# Following a nanobody's mutations against a Sphingomonas STAS/SEC14 protein

The target is a STAS/SEC14 domain-containing protein from an unclassified Sphingomonas: MSDTTQKFTVRYDAGSRTLHWRMAGFWNPEDVTAFALAMRAAVEPLGDPTPQMRGLCDSRDFPVQSAEVAQALGHLNRMIQSVRRGPTAIVVGSMMNKLQAERALQSPNLRVFLDMEEARAWLDQHALQ

The starting binder is a 126-residue nanobody: QVQLQESGGGLVQAGGSLRLSCAASERTFSDYSVGWFRQGPGKEREFAAAITGGLNITYYADSVKGRFTISRDNDKNTVYLQMNSLKPDDTAVYYCAASSKDPLFLINKERGYDYWGQGTQVTVSS

Backbone model:
Amino acid sequence: MSDTTQKFTVRYDAGSRTLHWRMAGFWNPEDVTAFALAMRAAVEPLGDPTPQMRGLCDSRDFPVQSAEVAQALGHLNRMIQSVRRGPTAIVVGSMMNKLQAERALQSPNLRVFLDMEEARAWLDQHALQ
Amino acid sequence: QVQLQESGGGLVQAGGSLRLSCAASERTFSDYSVGWFRQGPGKEREFAAAITGGLNITYYADSVKGRFTISRDNDKNTVYLQMNSLKPDDTAVYYCAASSKDPLFLINKERGYDYWGQGTQVTVSS
Repeated sequence: MSDTTQKFTVRYDAGSRTLHWRMAGFWNPEDVTAFALAMRAAVEPLGDPTPQMRGLCDSRDFPVQSAEVAQALGHLNRMIQSVRRGPTAIVVGSMMNKLQAERALQSPNLRVFLDMEEARAWLDQHALQ
Repeated sequence: QVQLQESGGGLVQAGGSLRLSCAASERTFSDYSVGWFRQGPGKEREFAAAITGGLNITYYADSVKGRFTISRDNDKNTVYLQMNSLKPDDTAVYYCAASSKDPLFLINKERGYDYWGQGTQVTVSS
């Protein structure tokens, strides 16, 4: 398997008003900080965050993390949720990951999926809300 | 209801140092993002430095980067602003501000913060 130094990507798509991010591999706490800064950088050109921004996360290659990283991601999630946001869909690689994500990421506008097409369909339905 | 109390201000010669403290009444202050803002004579209040709750990510205005350091002592429920290599342009009333909502995207904006202290004067003489 080729070496990948890219543990995450973050990209904002203005056409769909969707923040896309991908998470992969085993992280250390410094990766969580770098990821948080990347998320801020992706939306900074928009000015203030819009309440209608949608989110789509591809975490199918993101294994269970250490307790320290999981705690840091929990803090990051609370930081992001402090701003009103549109629907966010998280795609995971296994049922175990789905159960763990649902336990960790409880939010009225966030859902966890095993299938990317189901996640996209869900986002499209909530884009009208 | 969080009450914030700044201390450590005063008069200092250019090139000197001061350490500001922001103490809070709230026991869970370690979860709050804390920002320092300042208002110089005849100027609008501007962002200086901030530290996020939880992750302790720090952010600095370009005008203070490299000279100011923000830090947190969770045992003392206090945030510090260490100000080194002070210049006359650093003369201002410095305000501590806090947010329980952890405003990553608004960390450098006044509207990201819900609670404000009364301010402490820093005067840097030439």

The site comprises two helical stretches of the target, Val32 to Glu44 and Ala72 to Val83, and a loop from Gly47 to Thr50. Initially, the binder's CDR2 rests against the second stretch, while CDR3 reaches the target's Arg40, Asp48, Met79 and their neighbours. Numbering is sequential along each chain, with no antibody scheme applied.

Every structure and outcome here is computed, and nothing is measured in an assay. Each step mutates the best design so far, called the parent sequence, and is compared with it.

## Step 1: Y59M and D102V

The variant carrying Y59M and D102V is predicted to bind more strongly than the parent sequence. In CDR2, Tyr59 only grazes target Arg40, whereas flexible Met59 packs against it. In CDR3, Val102 gives up Asp102's packing on target Met79 and its backbone hydrogen bond to target Ser82.

Nearby, binder Leu104 gains packing on target Ile80 and a backbone-to-backbone hydrogen bond with Met79, although binder Leu55 and Phe105 lose some packing. This step cannot divide the credit, and both mutations are carried forward.

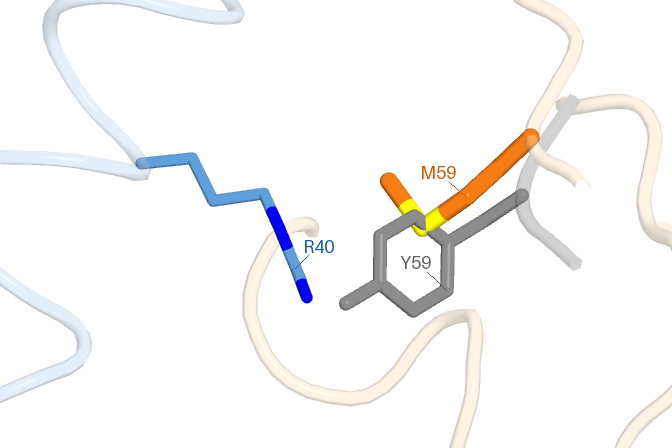
Y59M beside target Arg40, with the old side chain gray, the new one orange and target residues blue. These views use one predicted model apiece and draw its polar contacts as dashes; the text follows the consensus of the predictions, so the two can differ.

## Step 2: L104A and R111T

With L104A and R111T, binding is expected to decrease sharply, and no reliable complex emerges. In the parent sequence, Leu104 nestles among the target's Ala36, Arg40, Met79 and Ile80, and Arg111 forms a salt bridge with target Asp48. Alanine would leave that pocket underfilled, and threonine has no positive charge. Either loss could be responsible, and neither mutation is kept.

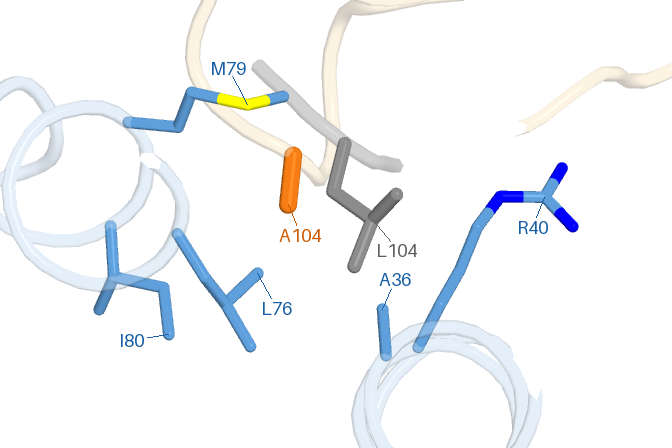
L104A among target Ala36, Arg40, Met79 and Ile80.

## Step 3: G54Y and L106P

Engineered into the parent sequence, G54Y and L106P greatly loosen predicted binding, leaving the docking uncertain. Binder Gly54 just brushes target His75, and binder Leu106 brushes target Arg40 and Asp48, so lost contacts explain little. Replacing a flexible glycine or introducing a rigid proline may distort the loops. Both are discarded.

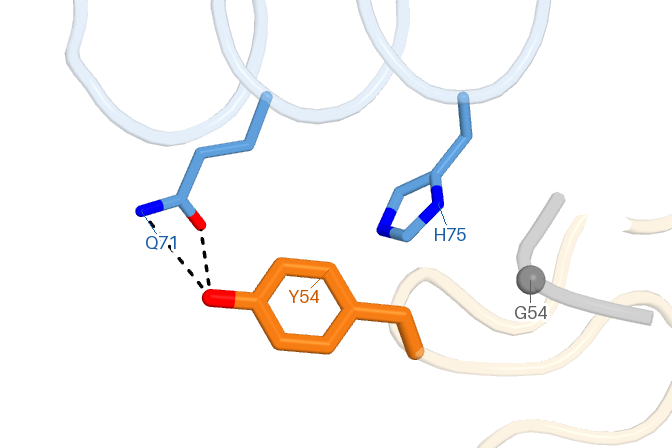
G54Y near target Gln71 and His75.

## Step 4: D31Y and L104P

Given D31Y and L104P, predicted binding drops steeply, with no dependable pose. Asp31, in CDR1, hardly reaches target His75. Binder Leu104 seems the likelier cause, since its backbone hydrogen-bonds to target Arg40 and Met79. Proline lacks an amide hydrogen and cannot reach as far as leucine. The pair is rejected without either being tested alone.

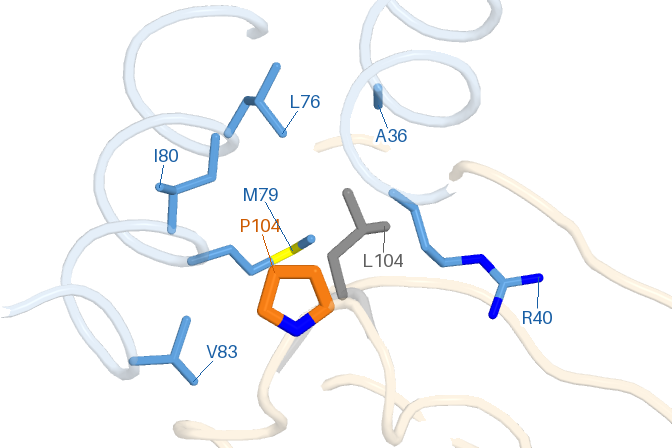
L104P with target Ala36, Arg40, Met79 and Ile80.

## Step 5: G54K, V102H and L104A

After G54K, V102H and L104A, predicted binding is much reduced, and the binder cannot be placed with confidence. Its Gly54 and Val102 make only glancing contacts, with target His75 and Met79 respectively. Alanine again replaces the well-packed Leu104, which strengthens the suspicion from step 2 without confirming it. The parent sequence stays.

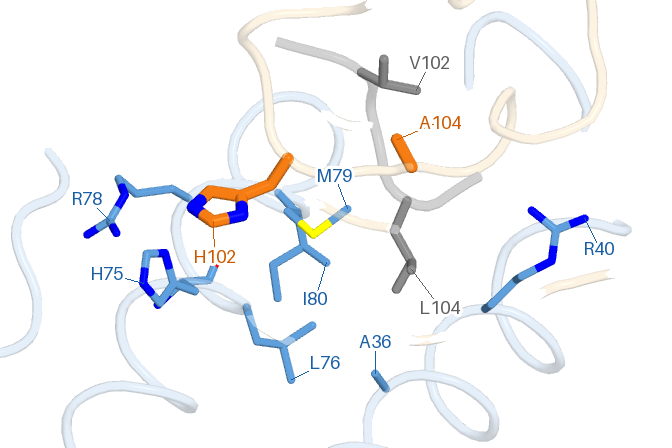
L104A and V102H laid onto the earlier design's pose, near target Arg40, His75 and Met79.

## Step 6: I57S and F105Y

When you put I57S and F105Y into the binder, predicted affinity falls a long way, and no trustworthy pose remains. Ile57, in CDR2, packs against target Thr33, while Phe105, in CDR3, lies against target Arg40, Val43, Ile80 and Val83. Serine removes hydrophobic bulk, and tyrosine may push a hydroxyl into largely nonpolar surroundings. Either could matter, and both are dropped.

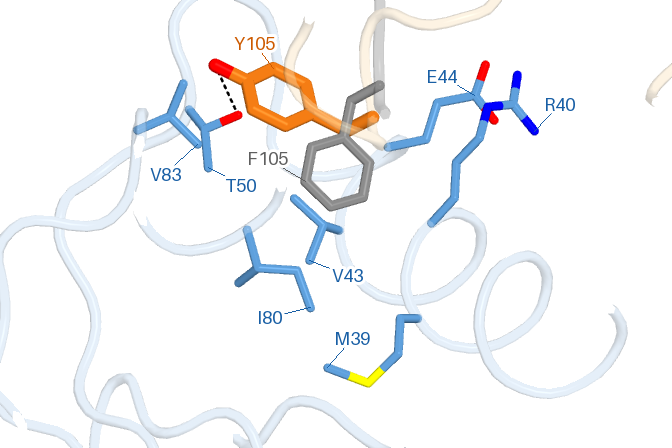
F105Y among target Arg40, Val43, Ile80 and Val83.

## Step 7: L104Y

The L104Y variant is predicted to bind more weakly than the parent sequence. Tyr104 retains leucine's contacts and adds a hydrogen bond to the backbone of target Ala36. Its binder neighbour Phe105 gains packing on target Met39 but loses its backbone hydrogen bond to Arg40. The ring fits, then, though perhaps at a cost to the surrounding loop in this background. Leucine stays.

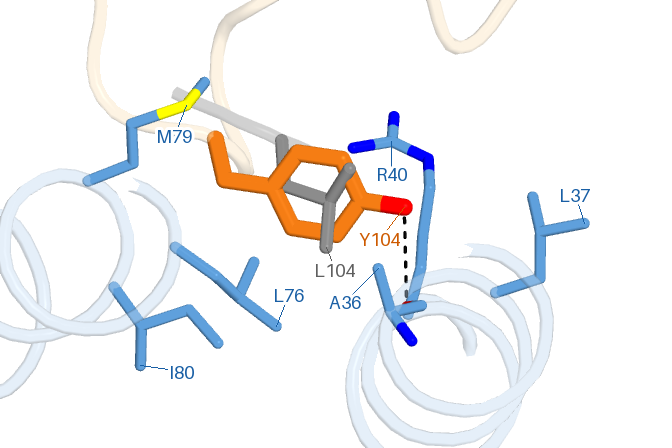
L104Y beside target Ala36, Arg40, Met79 and Ile80.

## Step 8: K101S

With K101S, binding is expected to increase. In the parent sequence, this CDR3 lysine has no lasting contact with the target, and neither does its replacement, so contacts do not explain the gain. A short, uncharged side chain might suit the loop's shape or local charge better. Ser101 joins the parent sequence.

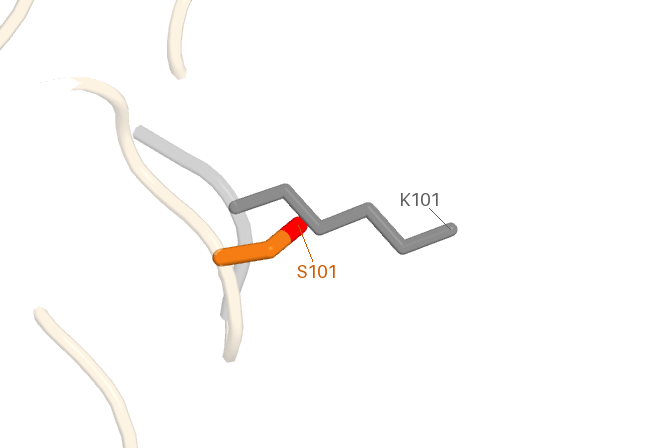
K101S, with no target residue close enough to draw.

## Step 9: S33A, V102D and L106K

Together, S33A, V102D and L106K leave predicted binding about level. Binder position 33, in CDR1, makes no stable target contact as serine or alanine. Asp102 packs on target Met79 and hydrogen-bonds to Ser82 and the backbone of Ile80, Gln81 and Ser82. Lys106 leans on target Asp48.

Meanwhile, binder Phe105 gains contact with target Ile80, and binder Ile107 leaves target Met79. The added hydrogen bonds bring no net benefit, and the parent sequence is retained.

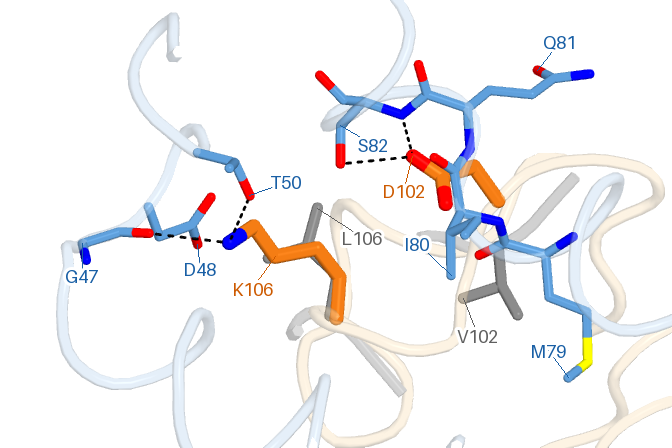
V102D and L106K near target Asp48, Met79 and Ser82, with the old binder laid onto the new pose.

## Step 10: L106K

Given L106K alone, predicted binding drops. Where leucine only skims target Arg40 and Asp48, lysine forms a salt bridge with Asp48. Binder Phe105 again gains target Ile80, while binder Ile107 loses target Met79. Surface ion pairs often barely repay the cost of displacing water, so this one may not offset the changed packing. Leu106 remains.

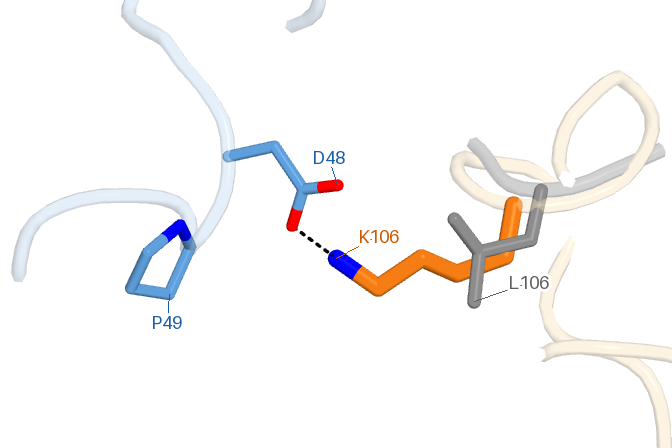
L106K beside target Asp48 and Pro49.

## Step 11: V102D

After V102D alone, predicted binding is reduced. Asp102 packs on target Met79 more than valine does, but the hydrogen bonds of step 9 are absent. Binder Leu104 loses its backbone bond to Met79 and its packing on target Ile80, which binder Phe105 now contacts, and binder Ile107 leaves Met79. Here aspartate seems to unsettle its neighbours, and valine stays.

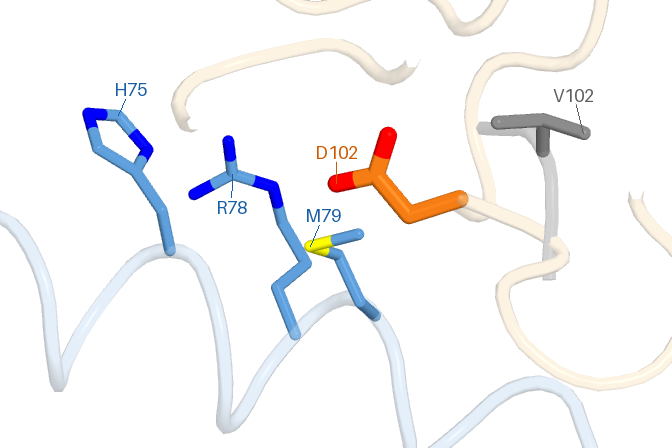
V102D near target His75, Arg78 and Met79.

## Step 12: S33A, V102D and L104Y

When you combine S33A, V102D and L104Y, predicted affinity rises. Asp102 packs on target Met79. Tyr104 hydrogen-bonds to the backbone of target Ala36 and keeps both of leucine's backbone bonds, while contact with target Ile80 passes to binder Phe105. Binder Ser100 gains a backbone hydrogen bond to target Arg78, and binder Ile107 loses Met79.

V102D and L104Y are each unfavorable alone. Ala33, still without steady target contact, may help position CDR3, or the other two may complement each other. All three are carried forward.

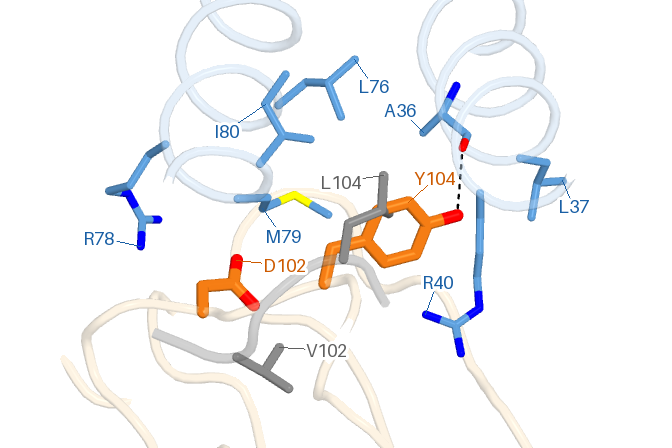
L104Y and V102D with target Ala36, Arg40, Arg78 and Met79.

## Step 13: M59Y, Y104L and L106K

The variant with M59Y, Y104L and L106K is predicted to bind far more weakly. Tyr59 still packs on target Arg40, and Lys106 settles against target Asp48. Leu104 lacks tyrosine's hydrogen bonds to the backbone of target Ala36 and Met79. These modest changes do not readily explain so large a drop, and none of the mutations is kept.

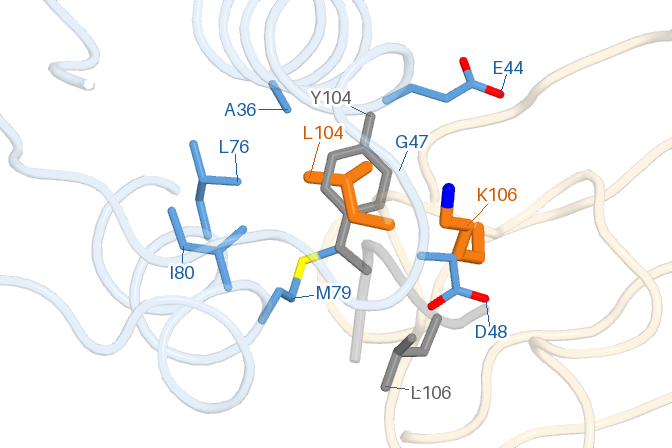
Y104L and L106K near target Ala36, Asp48 and Met79.

## Step 14: M59Y, L106K and G112D

With M59Y, L106K and G112D, binding is expected to decrease greatly, and the complex is no longer confidently modelled. Of the replaced binder residues, only Met59 has a substantial contact, with target Arg40. Leu106 grazes target Asp48, and Gly112, in CDR3, has no steady partner. That makes position 59 a suspect. The parent sequence stands.

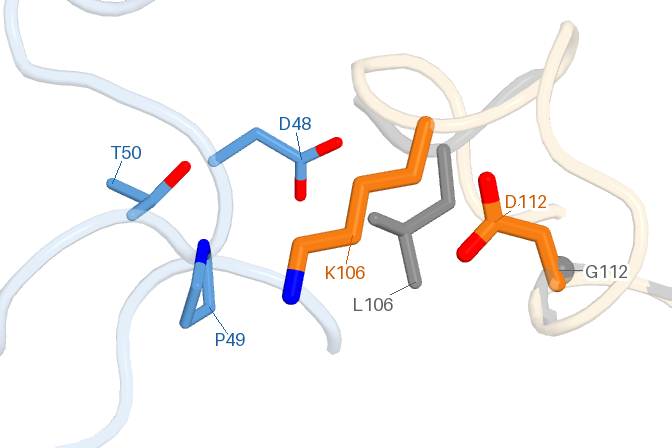
L106K and G112D near target Asp48, Pro49 and Thr50.

## Step 15: L106K

Engineered into the current parent sequence, L106K loosens predicted binding. This time lysine forms no salt bridge and merely brushes target Arg40 and Asp48. Backbone hydrogen bonds from binder Ser100 to target Arg78 and from binder Tyr104 to target Met79 disappear. As in step 10, lysine seems to disturb CDR3 elsewhere, and it is rejected.

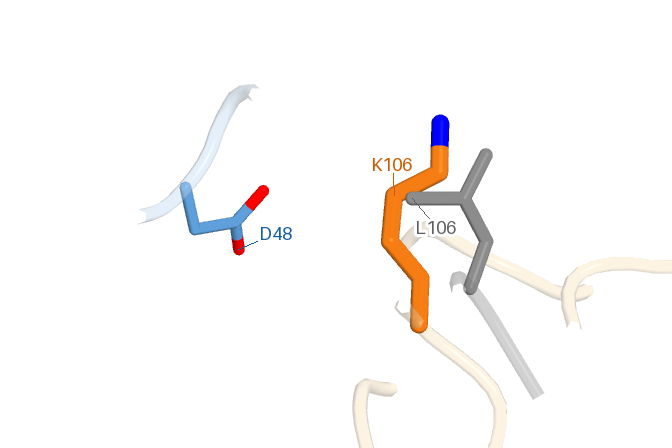
L106K beside target Asp48.

## Step 16: M59Y and L106K

Given M59Y and L106K, predicted binding plunges, and no credible pose is found. The only difference from step 15 is binder Tyr59, so it accounts for the further decline in this background. Methionine can probably mould itself along target Arg40 better than a rigid ring can. Both mutations are discarded.

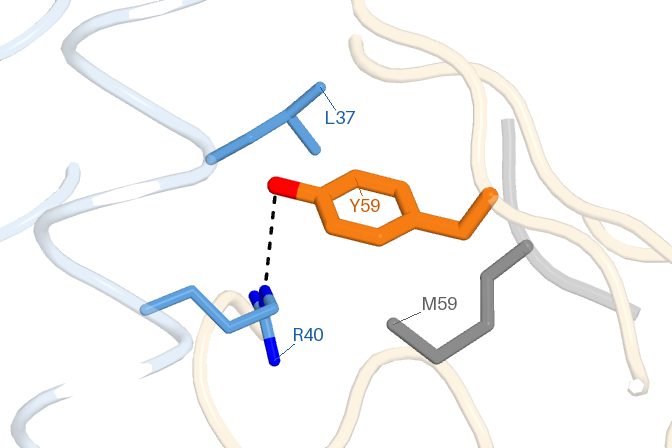
M59Y beside target Leu37 and Arg40.

## Step 17: M59Y and G112D

After M59Y and G112D, predicted binding is severely reduced, again without a reliable pose. Binder Gly112 has no steady target contact to lose, whereas Met59 has its packing on target Arg40. The result fits the case against Tyr59, though G112D is not tested separately. The parent sequence is unchanged.

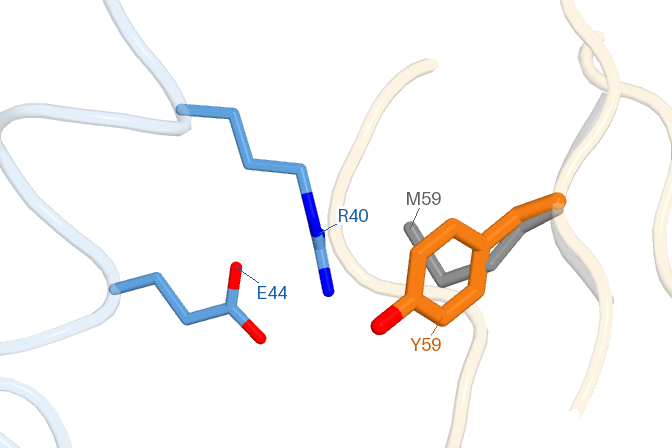
M59Y laid onto the earlier design's pose, near target Arg40 and Glu44.

## Step 18: Y104L and G112D

When you put Y104L and G112D into the binder, predicted affinity rises. Leu104 gives up hydrogen bonds to target Ala36 and Arg40, but keeps the backbone bond to Met79 and regains packing on Ile80. Asp112 has no steady target contact.

Elsewhere, binder Thr58 gains a backbone hydrogen bond to target Arg40. Binder Leu106 gains one to target Glu44 and packs against it, while binder Phe105 leaves target Met39. The loops appear to settle differently, and neither mutation can be credited alone. Both are kept.

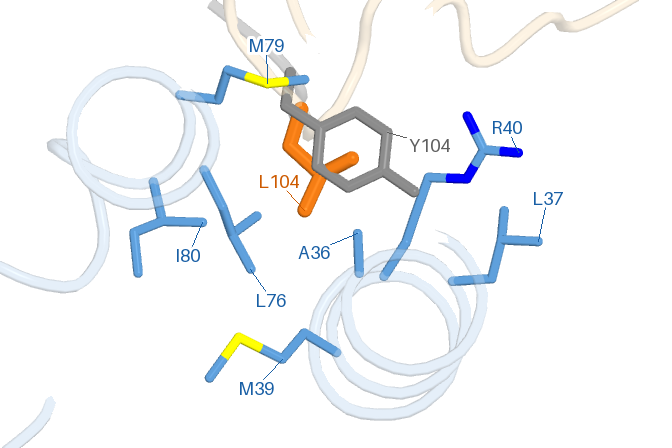
Y104L among target Ala36, Arg40, Met79 and Ile80.

## What the target wants

The best design overall comes from step 18: QVQLQESGGGLVQAGGSLRLSCAASERTFSDYAVGWFRQGPGKEREFAAAITGGLNITMYADSVKGRFTISRDNDKNTVYLQMNSLKPDDTAVYYCAASSSDPLFLINKERDYDYWGQGTQVTVSS

It differs from the start by S33A, Y59M, K101S and G112D, has a confidently modelled interface, and is predicted to bind far better.

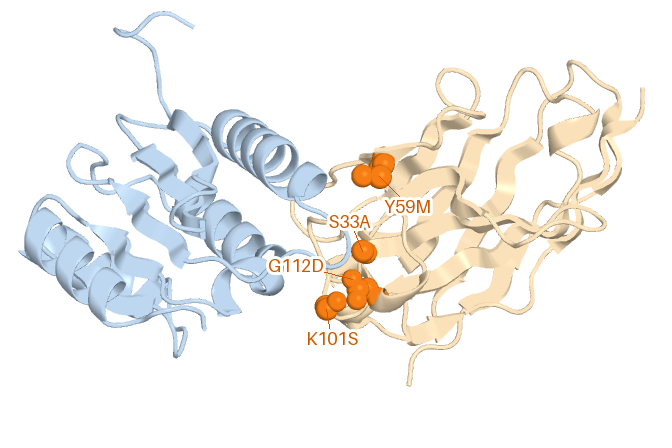
The whole final complex, with the target pale blue, the binder pale orange and side chains that differ from the start as orange spheres.

The predictions favor a hydrophobic core supplied by CDR3. Binder position 104 needs a large side chain between target Ala36, Arg40, Met79 and Ile80, with its backbone free to hydrogen-bond to Met79. Leucine serves, as does tyrosine in the right background. Beside it, Phe105 covers target Arg40, Val43, Ile80 and Val83.

In CDR2, the clearest predicted preference is methionine over tyrosine at 59, against target Arg40. Binder Thr52, Leu55 and Ile57 extend the packing across the target's helices. At the edge, binder Leu106 lies against target Glu44, Asp48 and Pro49, while binder Lys109 and Arg111 pair with Asp48. Serine is favored over lysine at binder position 101, whereas the merit of Asp102 depends on the surrounding sequence.

The predictions argue against Tyr59 and Lys106 in the binder, even where that lysine makes a salt bridge. They also suggest avoiding alanine or proline at 104, proline at 106, large residues at 54, and the substitutions I57S, F105Y and R111T, although these appear only in combinations.